# Shaping a nanobody against protein O67189

The target, UniProt entry O67189: METTIFQFQKTFFTKPPKERVFVLHGEEQYLIRTFLSKLKEKYGENYTVLWGDEISEEEFYTALSETSIFGGSKEKAVVIYNFGDFLKKLGRKKKEKERLIKVLRNVKSNYVFIVYDAKLQKQELSSEPLKSVASFGGIVVANRLSKERIKQLVLKKFKEKGINVENDALEYLLQLTGYNLMELKLEVEKLIDYASEKKILTLDEVKRVAFSVSENVNVFEFVDLLLLKDYEKALKVLDSLISFGIHPLQIMKILSSYALKLYTLKRLEEKGEDLNKAMESVGIKNNFLKMKFKSYLKANSKEDLKNLILSLQRIDAFSKLYFQDTVQLLRDFLTSRLEREVVKNTSHGG

The starting nanobody: QLQLVETGGGLVKPGGSLRLSCVVSGFTFSSYEMAWVRQAPGKELEWVSSISSSGDYIYYEDSVKGRFTISTDNAKNTLYLQMSSLKPEDTAVYYCARDEFWSGYPFDYWGQGTQVTVSS

The site was largely helical, bringing together target residues from Thr4 to Phe13, Tyr30 to Lys38 and Leu145 to Glu160, along with Leu181 and Lys185. All structures and binding outcomes here were computed, and none was measured. Numbering runs sequentially along each chain, without an antibody scheme.

## Step 1

Relative to the starting design, replacing tyrosine 59 with histidine, serine 103 with tryptophan, tyrosine 105 with glycine and phenylalanine 107 with serine left predicted complex formation equally poor. Neither nanobody could be placed reliably on the target, so the starting sequence was retained.

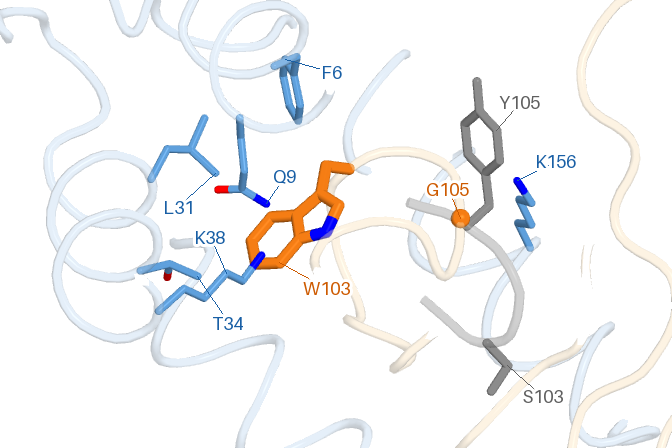
Serine 103 to tryptophan and tyrosine 105 to glycine near target Phe6, Leu31 and Lys156 (blue), with old side chains gray, new ones orange and the old binder laid onto the new pose. In every panel, a dashed line is a polar contact in that particular model; the text counts only contacts that most of the models share.

## Step 2

For serine 31 to aspartate, serine 50 to aspartate, isoleucine 58 to threonine, glutamate 100 to aspartate and tyrosine 105 to serine, the predicted verdict was improved binding. A defined pose emerged, with Asp50 in CDR2 forming salt bridges to target Arg149 and Lys156. The other new residues made no consistent contact. Charge pairing was a plausible cause, though it was not isolated. All five replacements were kept.

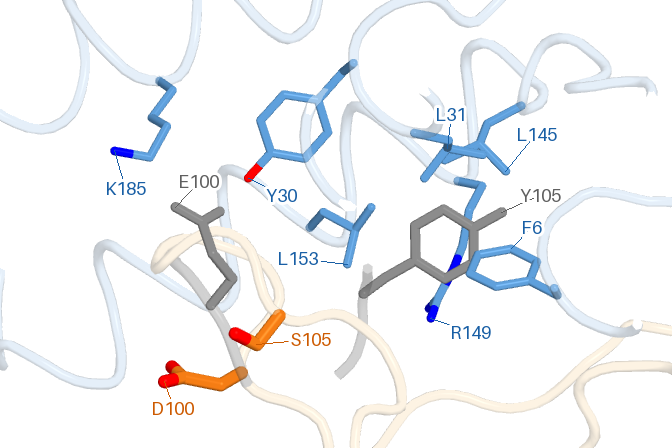
Glutamate 100 to aspartate and tyrosine 105 to serine, with target Tyr30, Arg149 and Leu153.

## Step 3

The serine 103 to glutamate variant was predicted to bind about as tightly as the best design so far. This CDR3 position, previously unengaged, gained a salt bridge to target Lys157. Such pairs may barely repay the cost of shedding water. Serine stayed.

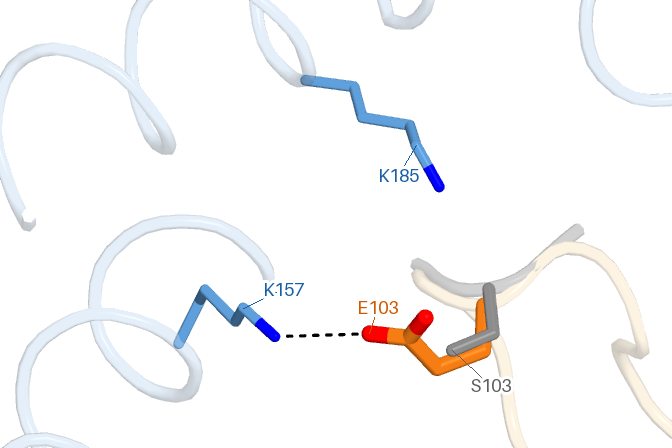
Serine 103 to glutamate, with target Lys157 and Lys185.

## Step 4

Glutamate 33 to tyrosine and serine 103 to glutamate were evaluated together, and predicted affinity was about the same. In CDR1, Tyr33 lay against target Lys156 and Glu160 as glutamate had, but lost both the attraction to the first and the repulsion from the second. Binder Glu103 paired with target Lys157 while approaching the like-charged Glu189. These effects may have cancelled, and neither replacement was kept.

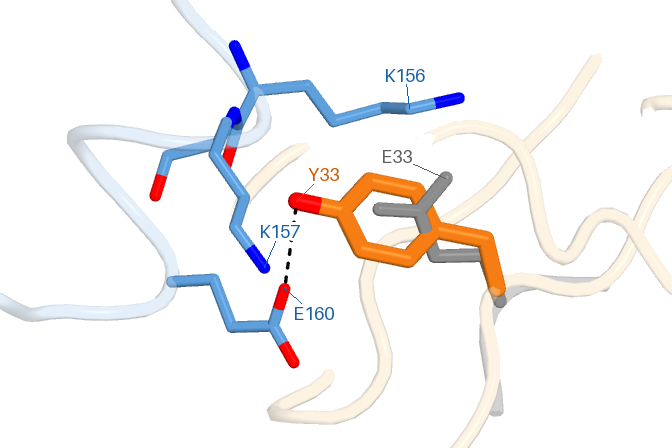
Glutamate 33 to tyrosine, with target Lys156, Lys157 and Glu160.

## Step 5

Following serine 53 to arginine, phenylalanine 101 to leucine, serine 103 to glutamate and serine 105 to threonine, predicted binding was greatly enhanced. Leu101 in CDR3 retained contact with target Tyr30, Leu153 and Leu181 but lost Leu31 and Leu145. Binder Glu103 only grazed the surface, and Arg53 and Thr105 made no lasting contact, although Asp99 gained a salt bridge to target Arg149. The contacts did not account for so large a gain. All four were carried forward.

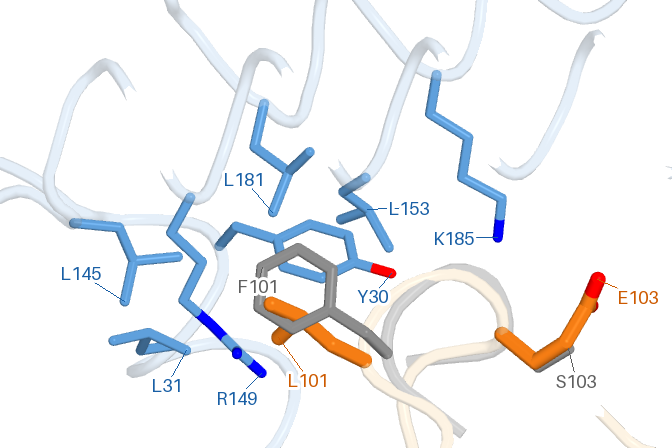
Phenylalanine 101 to leucine and serine 103 to glutamate, with target Tyr30, Leu153, Leu181 and Lys185.

## Step 6

Relative to the best design so far, alanine 35 to serine was predicted to disfavor complex formation. Unlike alanine, this CDR1 serine brushed target Arg149, while binder Tyr95 lost its packing against target Lys10, and binder Phe107 its backbone hydrogen bond to target Gln9. The added hydroxyl may have shifted how the nanobody sat. Alanine was retained.

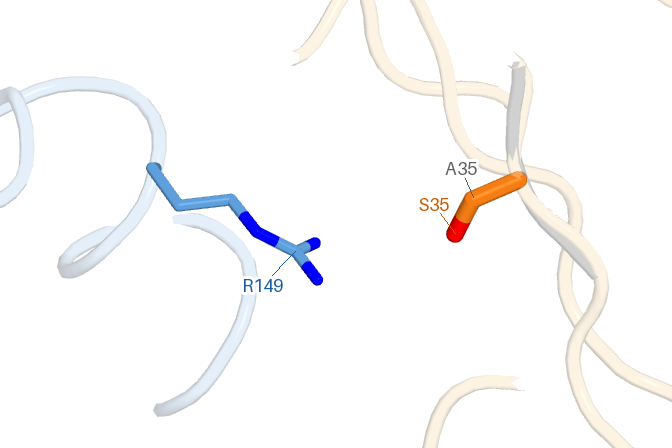
Alanine 35 to serine near target Arg149, with the old binder laid onto the new pose.

## Step 7

For tyrosine 57 to threonine with threonine 105 to isoleucine, the computed verdict was weaker binding. The CDR2 tyrosine had rested against target Lys156 and Lys159, whereas threonine scarcely reached Lys159. Binder Ile105 found no steady partner. Losing the ring may have mattered, but the two effects were not separated, and both replacements were dropped.

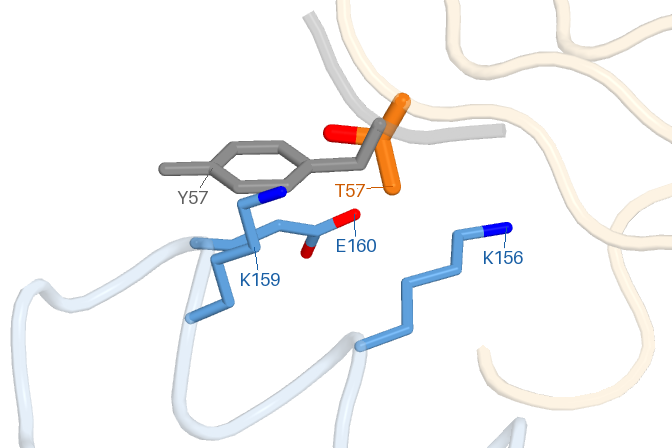
Tyrosine 57 to threonine, with target Lys156, Lys159 and Glu160.

## Step 8

The variant combining aspartate 31 to serine, leucine 101 to phenylalanine and glycine 104 to aspartate was predicted to bind less tightly. Binder Phe101 kept leucine's partners, and position 31 stayed unengaged. Where glycine had only skimmed the target, Asp104 formed a hydrogen bond to its Tyr30 and a salt bridge to its Lys185. However, binder Trp102 lost its backbone hydrogen bond to that tyrosine. Perhaps CDR3 needed glycine's conformational freedom. The variant was set aside.

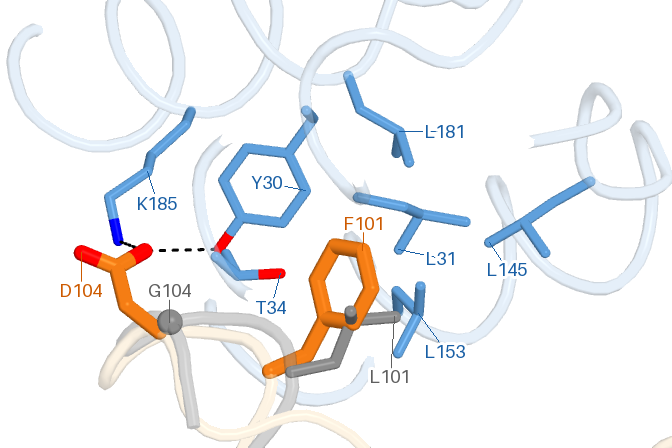
Leucine 101 to phenylalanine and glycine 104 to aspartate, with target Tyr30, Thr34 and Lys185.

## Step 9

Aspartate 56 to glutamate, aspartate 100 to threonine, leucine 101 to phenylalanine and threonine 105 to isoleucine together gave a tighter predicted binder. Phe101 added contact with target Leu145. Binder Ile105, unlike the threonine before it, now settled against target Gln9, Phe13 and Lys38, while positions 56 and 100 remained unengaged. Greater nonpolar burial may have helped, but Phe101 and Ile105 had each appeared in a losing combination, so context probably mattered. All four were kept.

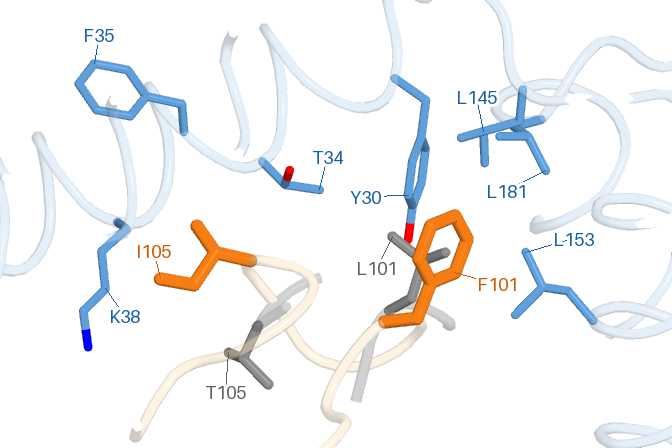
Leucine 101 to phenylalanine and threonine 105 to isoleucine, with target Tyr30, Lys38 and Leu145.

## Step 10

Following tyrosine 57 to threonine alone, predicted binding was slightly reduced. Threonine still met target Lys156 but no longer Lys159, and target Arg149 exchanged its salt bridge with binder Asp50 for one with binder Glu61. Such rearrangement may have cushioned the loss. Tyrosine stayed.

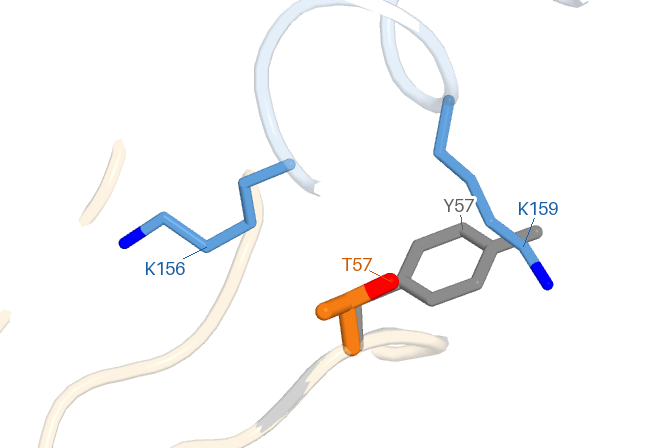
Tyrosine 57 to threonine, with target Lys156 and Lys159.

## Step 11

Relative to the best design so far, tyrosine 57 to aspartate was predicted to favor complex formation. Aromatic packing gave way to a salt bridge with target Lys159, while binder Tyr59 took up contact with target Lys156. Since the similarly small threonine had not helped, charge was the likelier explanation. Asp57 was adopted.

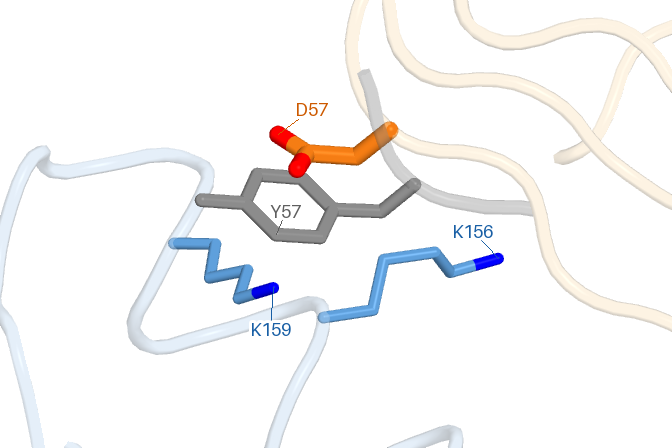
Tyrosine 57 to aspartate, with target Lys156 and Lys159.

## Step 12

For aspartate 31 to serine, aspartate 57 to threonine and glutamate 61 to alanine, the modelled verdict was worsened binding. The salt bridge from position 57 to target Lys159 dwindled to a glancing contact. This was the likeliest cause, since neither binder position 31 nor framework position 61 engaged the target before or after. None was kept.

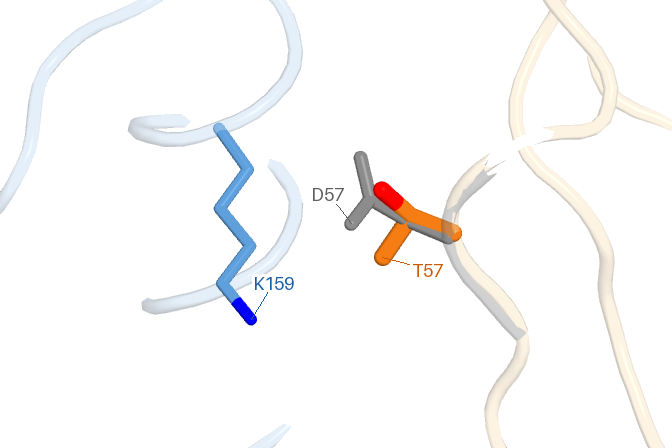
Aspartate 57 to threonine, with target Lys159.

## Step 13

The variant with phenylalanine 101 to tryptophan and tryptophan 102 to aspartate was predicted to bind far less tightly, and it had no dependable pose. Binder Trp102 had nestled among target Tyr30, Leu153, Val154, Lys157, Leu181 and Lys185. A short carboxylate would probably fill that space poorly and be costly to bury, although its effect was not isolated. The pair was rejected.

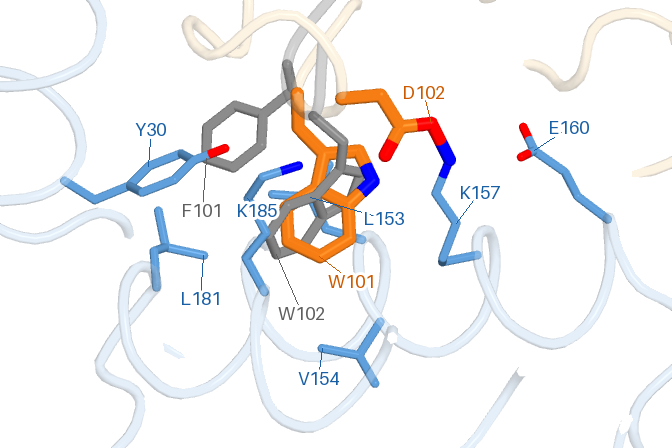
Phenylalanine 101 to tryptophan and tryptophan 102 to aspartate, with target Tyr30, Leu153, Val154 and Leu181.

## Step 14

Aspartate 31 to serine, evaluated alone, gave about the same predicted affinity. Neither residue at this CDR1 position held a target contact, which suggested that the losses in steps 8 and 12 came from the accompanying replacements. Aspartate remained.

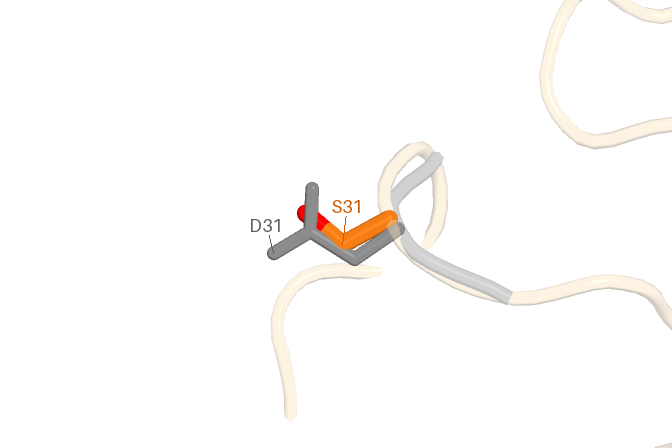
Aspartate 31 to serine, with no target residue near enough to be drawn.

## Step 15

Following serine 52 to threonine, predicted binding was enhanced. Serine had lacked a steady partner, but threonine rested against target Glu160, which also gained a hydrogen bond from the backbone of binder Arg53. The extra methyl group may have filled a small gap and steadied CDR2. Thr52 was kept.

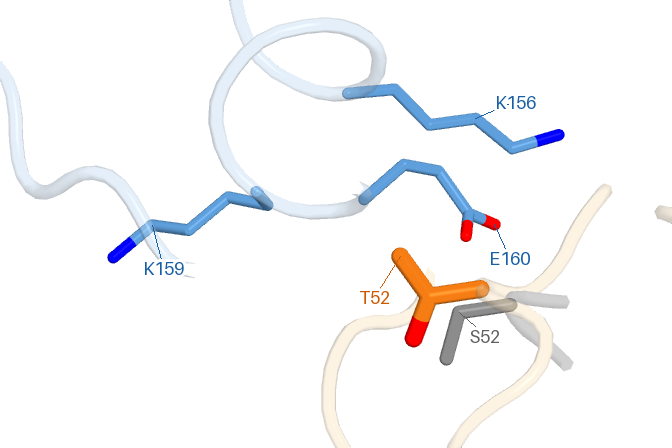
Serine 52 to threonine, with target Lys156, Lys159 and Glu160.

## Step 16

Relative to the best design so far, phenylalanine 101 to tryptophan was predicted to disfavor complex formation. The larger ring reached target Phe6, but both it and binder Trp102 lost contact with target Leu181. The added bulk probably displaced the loop, and phenylalanine was retained.

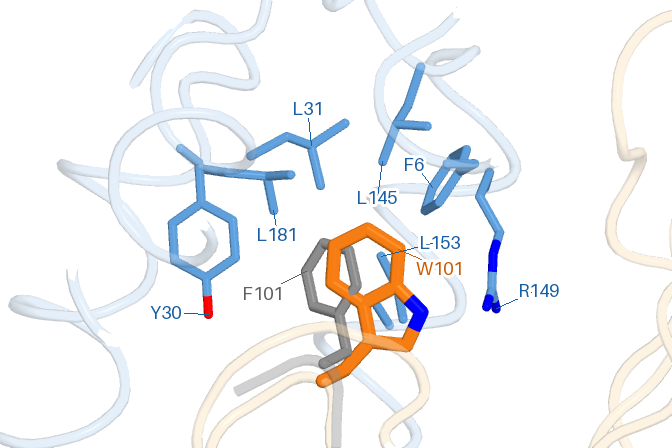
Phenylalanine 101 to tryptophan, with target Phe6, Tyr30, Leu153 and Leu181.

## What the target asks of a binder

The best design overall came from step 15 and was predicted to bind far better than the start, with a confidently modelled interface.

Its sequence: QLQLVETGGGLVKPGGSLRLSCVVSGFTFSDYEMAWVRQAPGKELEWVSDITRSGEDTYYEDSVKGRFTISTDNAKNTLYLQMSSLKPEDTAVYYCARDTFWEGIPFDYWGQGTQVTVSS

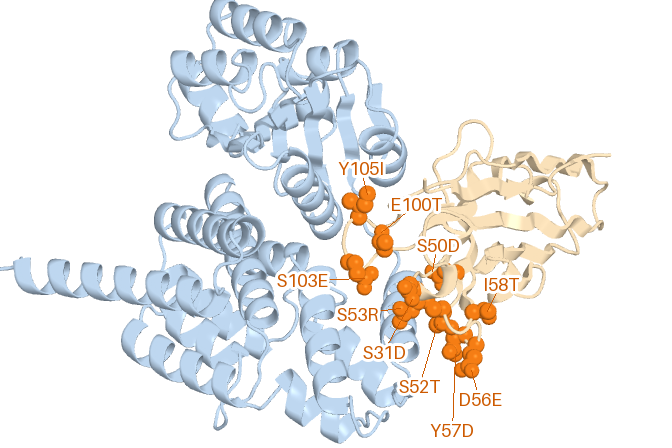
The whole final complex, with the target pale blue, the binder pale orange and side chains that differ from the start as orange spheres.

The predictions favored a hydrophobic CDR3. Phe101 and Trp102 covered the target patch formed by Tyr30, Leu31, Leu145, Leu153, Val154 and Leu181, and leucine also appeared workable at 101. Beside them, binder Ile105 met target Phe13 and binder Pro106 met target Phe6. Framework residues Leu45, Tyr95 and Trp110, never varied, gathered around target Lys10.

They also favored acidic side chains facing the target's basic helix: Asp50 toward its Arg149 and Lys156, and Asp57 toward its Lys159, with binder Glu33 and Asp99 also pairing with Lys156. Binder Thr52 and Arg53 complemented target Glu160. Of the retained replacements, only Asp57 and Thr52 showed a predicted benefit on their own.

The predictions argued against tryptophan at binder position 101, serine at 35 and threonine at 57, and, from combined replacements only, against aspartate at 102 or 104. An added salt bridge did not guarantee a gain, and charge seemed most useful where it left the fit of CDR3 intact.